The target is a DUF1508 domain-containing protein from Hyellaceae, possibly just one domain of it.

Target sequence: MKIKALIGIEDYSLMVCHCSGNLYHFSIMNQENILHNFEGIYPSVENAIARGKAVVNTLKHRTQNTFDHTK

Starting nanobody (VHH), numbered sequentially like the target: QVQLVESGGGSVQPGESLRLSCQASGRVFSLINAAWYRQAPGKQRELVARIFFSGNADYGDSAWGRFTISRDNTRNTVYLQMTSLNVEDTAVYYCNGIVITDPDDPNPGNYWGRGTQVTVSS

The two are predicted to dock like this:
Amino acid sequence: MKIKALIGIEDYSLMVCHCSGNLYHFSIMNQENILHNFEGIYPSVENAIARGKAVVNTLKHRTQNTFDHTK
Amino acid sequence: QVQLVESGGGSVQPGESLRLSCQASGRVFSLINAAWYRQAPGKQRELVARIFFSGNADYGDSAWGRFTISRDNTRNTVYLQMTSLNVEDTAVYYCNGIVITDPDDPNPGNYWGRGTQVTVSS
């Protein structure tokens, strides 16, 4: 697998890798953990980036909407 | 193979400043995330500051307002600028980082430095 994109988005890192053929997947990491290690099948780097950014945005909203985070 | 090497520690008087450096050396494609931790004798290790790949930074309670974390991605280096030091800041300071060593086999690893001593005494 070969890294095709590595993007920092606030507290997250989005990595897009080549799978096989012309197919790509993404992973999302925070400080210590891989939060999403999708085997997703996307037809381009740009498509995988767009999908990964959408997931990051969902994770950001979940964190902002929980009342368990008091610190 | 990959090493995180801290420098810039030393002895200072209260109110003085120090700048710590942590360089990821060896086979390094990218330093993703980095953090400074510290441990005083007889105490648990605590987070001082962390910096994400984006450049966003986050600080522990003891560092807030006095310390600044920054990074230079072209040198794979992270810095901790410490100001207004006091005796409670005396500790060994450790660099921690997430490193990708090979873009053709992306297997991020977690690495720790050996630490650098900071001593604040009057």
């Amino acid at each position: 697998m070969k890294i095709k994109a590595l993007i920092g988005i606030e507290d997250y890192s989005l990595m897009v890798c080549h799978c096989s053929g012309n197919l790509y997947h993404f992973s999302i990491m925070n400080q210590e953990n891989i939060l999403h290690n999708f085997e997703g099948i996307y037809p381009s780097v740009e498509n995988a980036i767009a999908r990964g950014k959408a997931v990051v945005n969902t994770l950001k909203h979940r964190t902002q909407n929980t009342f368990d985070h008091t610190k | 193979q990959v090493q995180l090497v801290e420098s810039g520690g030393g002895s200072v008087q209260p109110g003085e400043s120090l700048r710590l450096s942590c360089q990821a050396s060896g086979r390094v494609f990218s330093l993703i995330n980095a953090a400074w931790y510290r441990q005083a004798p007889g105490k648990q290790r605590e987070l001082v500051a962390r910096i994400f790949f984006s450049g966003n930074a986050d600080y522990g309670d003891s560092a807030w307002g006095r310390f600044t974390i920054s990074r230079d991605n072209t040198r794979n280096t992270v810095y901790l600028q410490m100001t207004s030091l006091n005796v409670e800041d005396t500790a060994v300071y450790y660099c921690n980082g997430i490193v990708i060593t090979d873009p053709d086999d992306p297997n991020p690893g977690n690495y720790w430095g050996r630490g650098t001593q900071v001593t604040v005494s009057s």

All structures and binding effects here come from computation rather than measurement.

The first variant is p.Pro103Glu in the binder's CDR3, where proline makes a backbone-to-backbone hydrogen bond with target Ile3. Predicted binding is essentially unchanged, so the starting design remains the parent sequence. The variant cannot be placed reliably on the target, leaving the glutamate's contacts unknown.

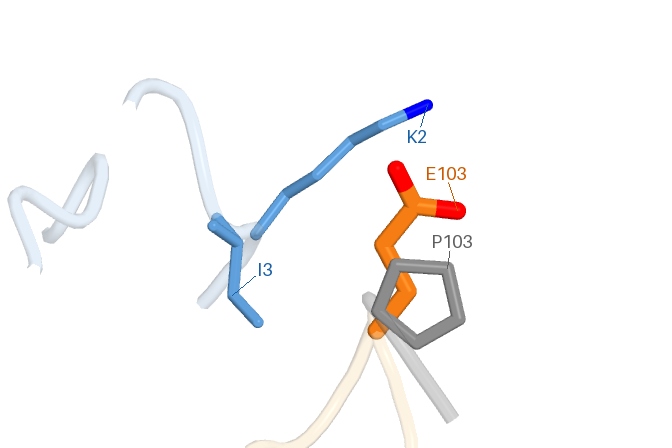
p.Pro103Glu near target Lys2 and Ile3, with the old side chain gray, the new one orange and target residues blue. The close-ups each come from a single predicted structure, whose polar contacts are dashed; the text counts only contacts that most of the models share.

Next, p.Phe29Met in CDR1 comes with p.Phe52Lys in CDR2. Phe29 rests against target Ile3, and Phe52 against target Asp11 and Gln31. The pair ranks level with the parent sequence and is not kept. Its binding mode is uncertain, so this is poor evidence that either ring is dispensable.

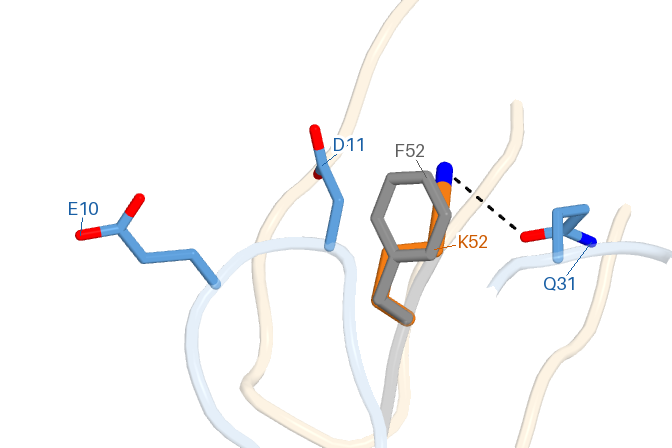
p.Phe52Lys with target Glu10, Asp11 and Gln31.

The edit p.Ser54Thr changes a CDR2 serine that nestles against target Gly8, Ile9 and Glu10 and hydrogen-bonds to the Glu10 backbone. It ranks worse and is dropped. No dependable model of the complex emerges. Threonine keeps the hydroxyl, so perhaps its extra methyl group is hard to fit so near the target's main chain.

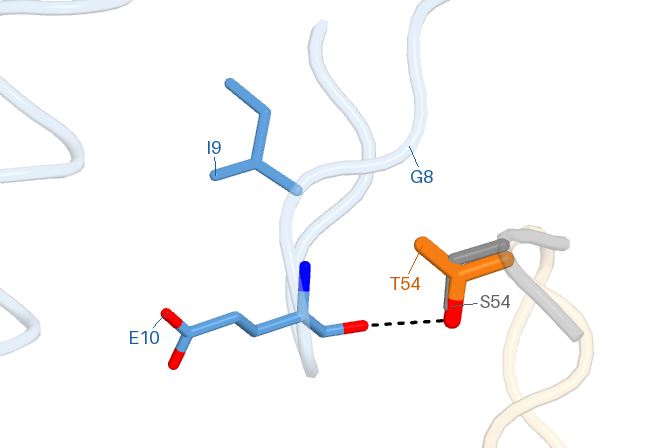
p.Ser54Thr with target Gly8, Ile9 and Glu10.

With p.Asp58Lys, the charge is reversed at a CDR2 position that has no consistent contact with the target. Predicted binding is stronger, and this becomes the parent sequence. Lys58 forms a salt bridge with target Asp11 and lies against target Asp68, while binder Tyr59 gains contact with target Lys71. The likely reason is that a long, positive side chain reaches an acidic patch that would repel aspartate.

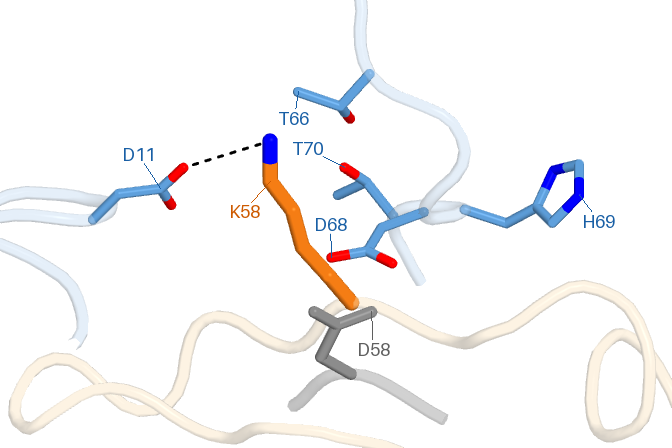
p.Asp58Lys with target Asp11, Thr66, Asp68, His69 and Thr70.

Now p.Phe52Lys is tried alone, replacing the ring that sits against target Asp11 and Gln31. The variant ranks far worse and is discarded. It has no trustworthy pose, but nearby acidity evidently does not guarantee that lysine helps, and the ring's broad surface may matter more. The earlier neutral result involved a different parent sequence and a second edit.

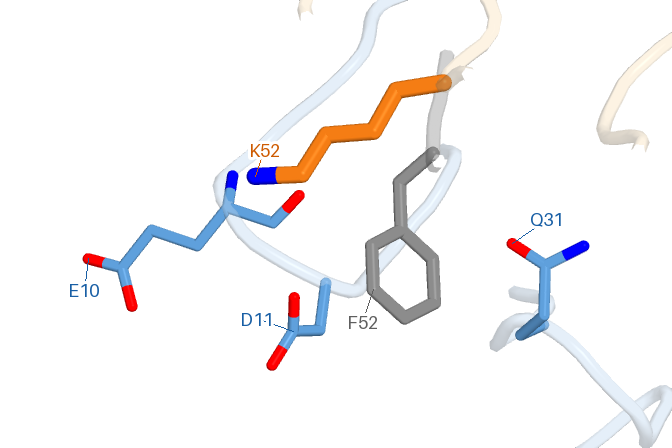
p.Phe52Lys beside target Glu10, Asp11 and Gln31.

In CDR3, p.Ile98Leu alters a residue that only grazes target Gln31 and Glu32. The ranking hardly moves, and Ile98 stays. Leucine brushes target Met29 instead, and trading one faint contact for another probably accomplishes little.

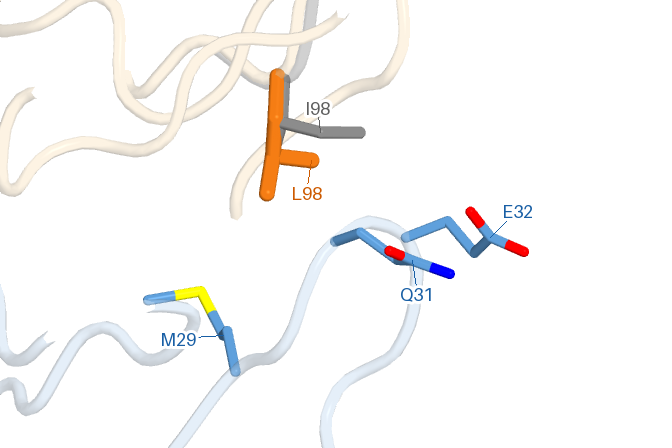
p.Ile98Leu with target Met29, Gln31 and Glu32.

Two CDR2 edits follow together, p.Arg50Gln and p.Ala57Asn. In this parent sequence, Arg50 touches target Gln31 and forms a salt bridge with target Asp68, while Ala57 skims target His69, Thr70 and Lys71. Predicted binding weakens, so neither is retained. Gln50 still meets Gln31 but loses the salt bridge, Asn57 just reaches Thr70, and binder Asn33 loses its hydrogen bond to the Gln31 backbone. Removing a positive charge near Asp68 is a plausible cause, though the two edits cannot be separated.

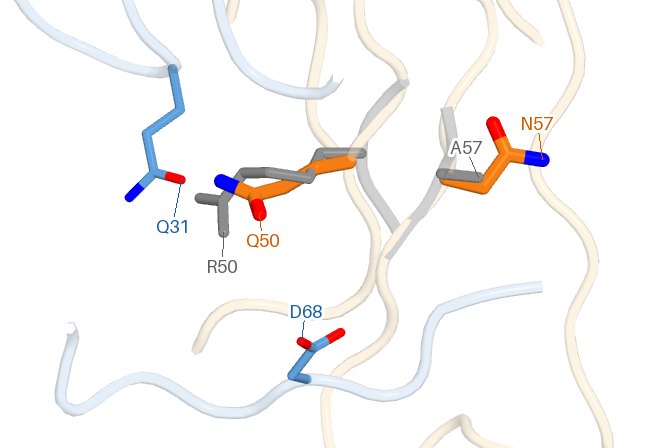
p.Arg50Gln and p.Ala57Asn with target Gln31 and Asp68.

The edit p.Asn33His replaces a CDR1 asparagine that hydrogen-bonds to the backbone of target Asn30 and Gln31. This variant ranks on a par with the parent sequence, which is retained. Histidine keeps the Asn30 bond, adds one to target Ser13, and lies against target Tyr12, Asn30 and Gln31. The richer contacts bring no predicted gain, possibly because burying polar groups costs about as much as their bonds return.

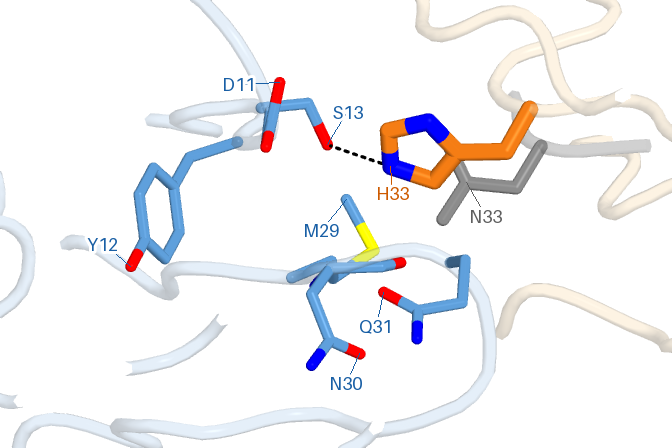
p.Asn33His with target Asp11, Tyr12, Ser13, Met29, Asn30 and Gln31.

At the same position, p.Asn33Thr puts a short, branched side chain in place of the amide that bonds to target Asn30 and Gln31. Predicted binding is much the same, and asparagine stays. Threonine makes only a glancing contact with Gln31, while binder Ile98 picks up target Glu32 and binder Tyr59 lets go of target Lys71. Taken with histidine, this suggests that the asparagine's particular hydrogen bonds are not essential.

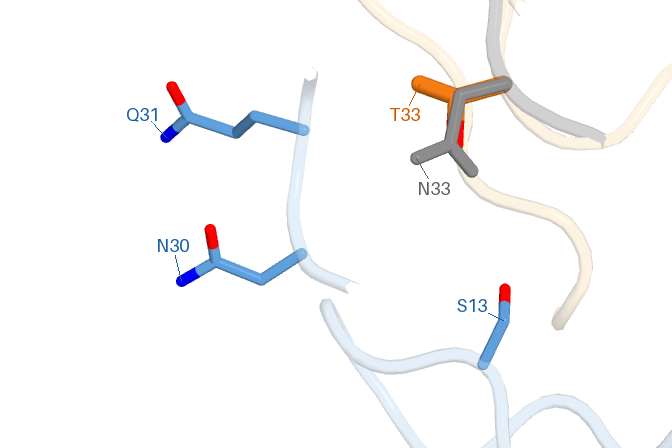
p.Asn33Thr with target Ser13, Asn30 and Gln31.

The next variant combines p.Asn33Asp and p.Ser54Asp. Both original residues hydrogen-bond to the target backbone, Asn33 at Asn30 and Gln31, and Ser54 at Glu10. It ranks much worse and is set aside. The pose is unreliable, but added negative charge near target Glu10 and Asp11 could be repulsive, and aspartate may also crowd position 54. Neither edit can be blamed individually.

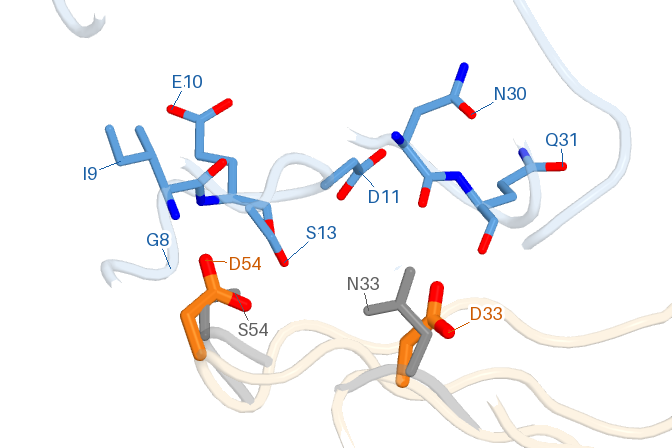
p.Ser54Asp and p.Asn33Asp laid onto the earlier design's pose, with target Gly8 to Asp11, Ser13, Asn30 and Gln31.

Back in CDR2, p.Asn56Arg changes a residue that touches target Glu10 and hydrogen-bonds to target Asp11. It ranks better and joins Lys58 in the parent sequence. Arginine lies along both acidic residues and forms salt bridges with them, which probably explains the gain. Other contacts rearrange too. Binder Asn33 trades its backbone partners for the target's own Asn33, binder Ile98 settles against target Met29 and Asn33, and binder Arg50 eases away from target Gln31.

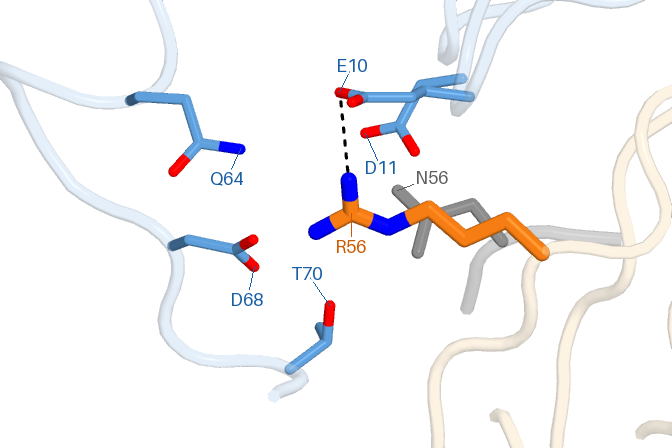
p.Asn56Arg with target Glu10, Asp11, Gln64, Asp68 and Thr70.

In p.Asp104Pro, the edited CDR3 residue is one that leans on target Lys2. Predicted binding is weaker, so Asp104 remains. Proline contacts target Met1 and Ile3 instead. Binder Phe29 gains target Leu6, and binder Asn33 and Arg50 return toward target Asn30 and Gln31, but Ile98 loses target Met29 and Asn33. Proline restricts the backbone and may reshape the loop unfavorably, besides removing a negative charge near Lys2.

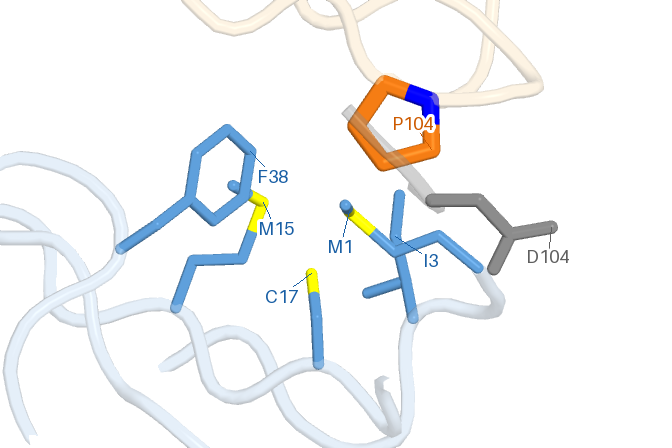
p.Asp104Pro, with the old binder laid onto the new pose, beside target Met1, Ile3, Met15, Cys17 and Phe38.

Next door, p.Pro103Gly replaces the proline whose backbone bonds to target Ile3. The variant ranks far worse and is not carried forward. Glycine loses that bond and only brushes target Met1. Among other shifts, binder Ile100 comes off Ile3 and binder Asp104 leaves target Lys2. Glycine's flexibility probably lets this stretch of CDR3 slip from the target's N-terminal strand.

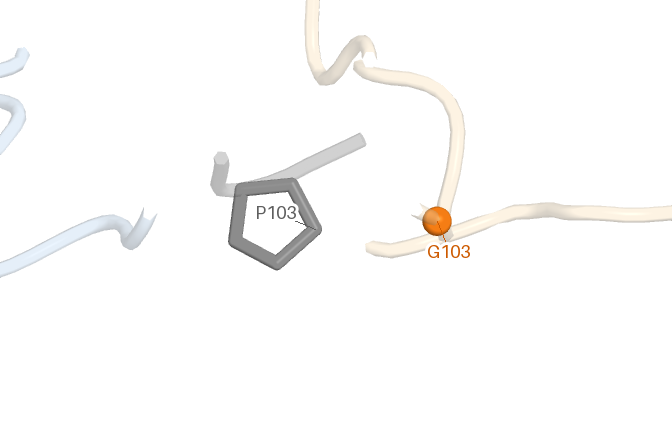
p.Pro103Gly, with the old binder laid onto the new pose and no target residue near enough to draw.

With p.Phe52His, a smaller, polar ring replaces the phenyl group against target Asp11 and Gln31. Predicted binding is much weaker, and phenylalanine stays. Histidine hydrogen-bonds to the backbone of target Glu10, Asp11 and Tyr12 and to target Ser13, but it no longer rests on Gln31, and binder Phe53 loses target Gly8. As with lysine, the likely lesson is that polar interactions substitute poorly for a hydrophobic ring here.

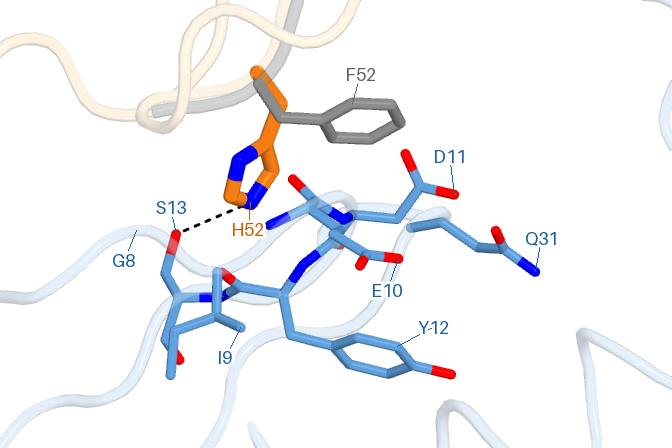
p.Phe52His with target Gly8 to Ser13 and Gln31.

Another variant pairs p.Lys58Glu with p.Asp104Pro. Lys58 now forms salt bridges with target Asp11 and Asp68, and Asp104 touches target Lys2. The combination ranks far worse and is abandoned. The pose shifts, Glu58 sits near the like-charged Asp11, and Pro104 again meets target Met1 and Ile3. Binder Arg56 loses its salt bridge to target Glu10, and binder Tyr59 leaves target Lys71. Because p.Asp104Pro alone costs less, charge repulsion at position 58 probably adds to the loss.

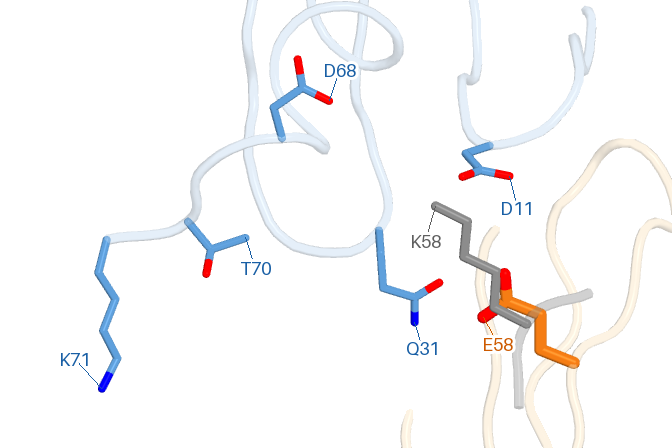
p.Lys58Glu with target Asp11, Gln31, Asp68, Thr70 and Lys71.

The edit p.Arg50Phe changes a CDR2 arginine that by now has only light contact with target Gln31. Predicted binding is far weaker, so Arg50 is kept. The ring sits against Gln31, but binder Asn33 loses its bond to target Asn33, and binder Ile98 loses target Met29 and Asn33. The arginine's own contact does not explain so large an effect. Its charge may matter near this acidic surface, which would also fit the variant containing glutamine.

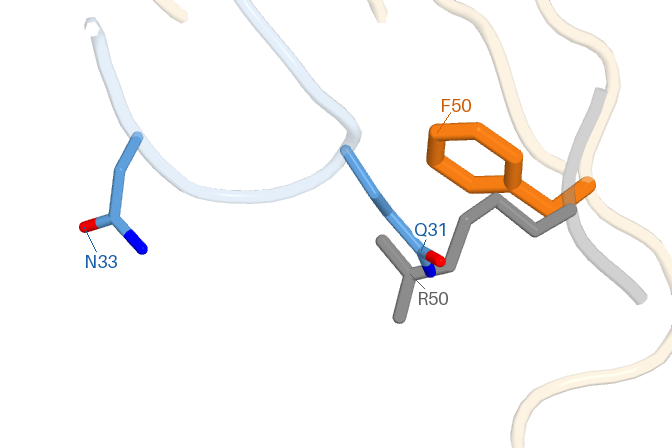
p.Arg50Phe with target Gln31 and Asn33.

Two CDR3 edits, p.Ile98Val and p.Pro103Glu, come next. Ile98 contacts target Met29 and Asn33, and Pro103 holds the backbone bond to target Ile3. This variant ranks better and becomes the parent sequence. Valine keeps both of isoleucine's partners. Glutamate preserves the backbone bond and forms a salt bridge with target Lys2, which binder Asp104 no longer touches. That bridge is an appealing explanation, but p.Pro103Glu alone made no difference in the starting design and valine is never tried alone, so the gain belongs to the pair.

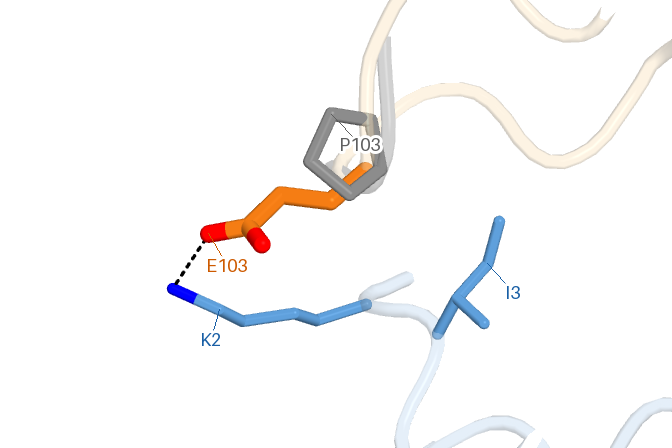
p.Pro103Glu with target Lys2 and Ile3.

With p.Phe53Trp, a larger ring replaces the CDR2 phenylalanine lying over target Leu6 and Gly8. Predicted binding scarcely changes, and Phe53 stays. Tryptophan adds contact with target Ile7 and a hydrogen bond to the Leu6 backbone, while binder Ile32 moves from Leu6 to target Met29. These changes may roughly cancel.

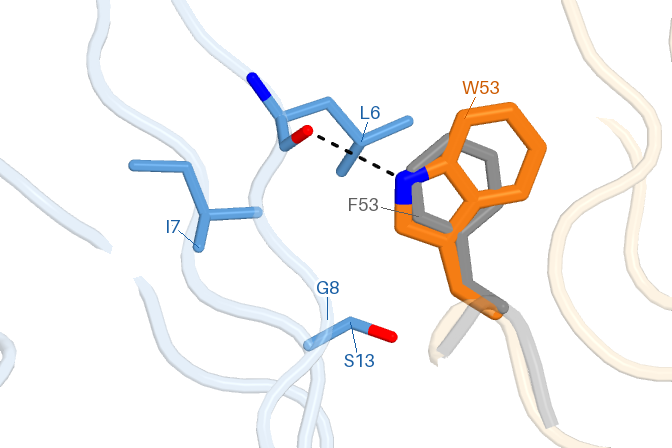
p.Phe53Trp with target Leu6, Ile7, Gly8 and Ser13.

The best design overall carries p.Asn56Arg, p.Asp58Lys, p.Ile98Val and p.Pro103Glu. It ranks far better than the start, and its interface is predicted with confidence.

Final sequence: QVQLVESGGGSVQPGESLRLSCQASGRVFSLINAAWYRQAPGKQRELVARIFFSGRAKYGDSAWGRFTISRDNTRNTVYLQMTSLNVEDTAVYYCNGVVITDEDDPNPGNYWGRGTQVTVSS

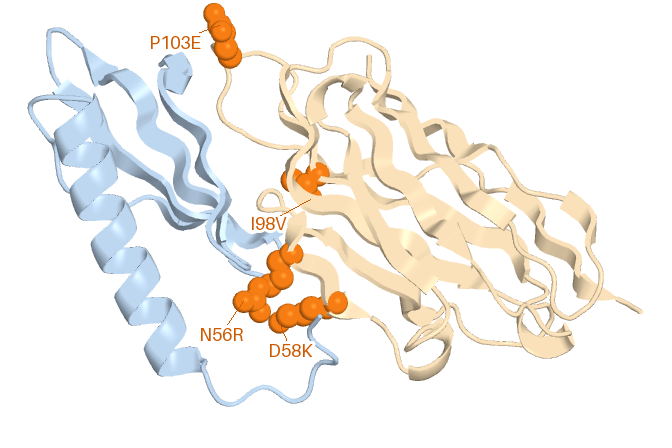
The final complex, with the target pale blue, the binder pale orange and side chains that differ from the start as orange spheres.

For this target, the predictions most clearly favor positive charge in CDR2 facing target Glu10, Asp11 and Asp68. In the final model, binder Arg56 pairs with Glu10 and Asp11, Lys58 with Asp11, and Arg50 with Asp68. They also favor a hydrophobic ring at binder position 52, a small serine at 54, and either phenylalanine or tryptophan at 53 over the target's Leu6 to Gly8 strand. Binder position 33 tolerates asparagine, histidine or threonine.

In CDR3, the predictions favor keeping the backbone bond from position 103 to target Ile3, with Glu103 beside target Lys2 and Val98 against target Met29 as the best combination tried. Binder Phe29, Ile32, Ile100, Pro106 and Pro108 cover the hydrophobic target residues Ile3, Leu6, Met15, Cys17, Met29 and Leu35, while binder Ala57, Tyr59, Asp61 and Trp64 hold the target's tail at His69 and Lys71. None of these supporting residues is edited on its own, so their importance is inferred from the model.

The predictions argue against acidic residues facing the acidic patch, removing Arg50, polar replacements for Phe52, enlarging Ser54, glycine at 103 and proline at 104. Extra hydrogen bonds alone are no assurance of stronger predicted binding.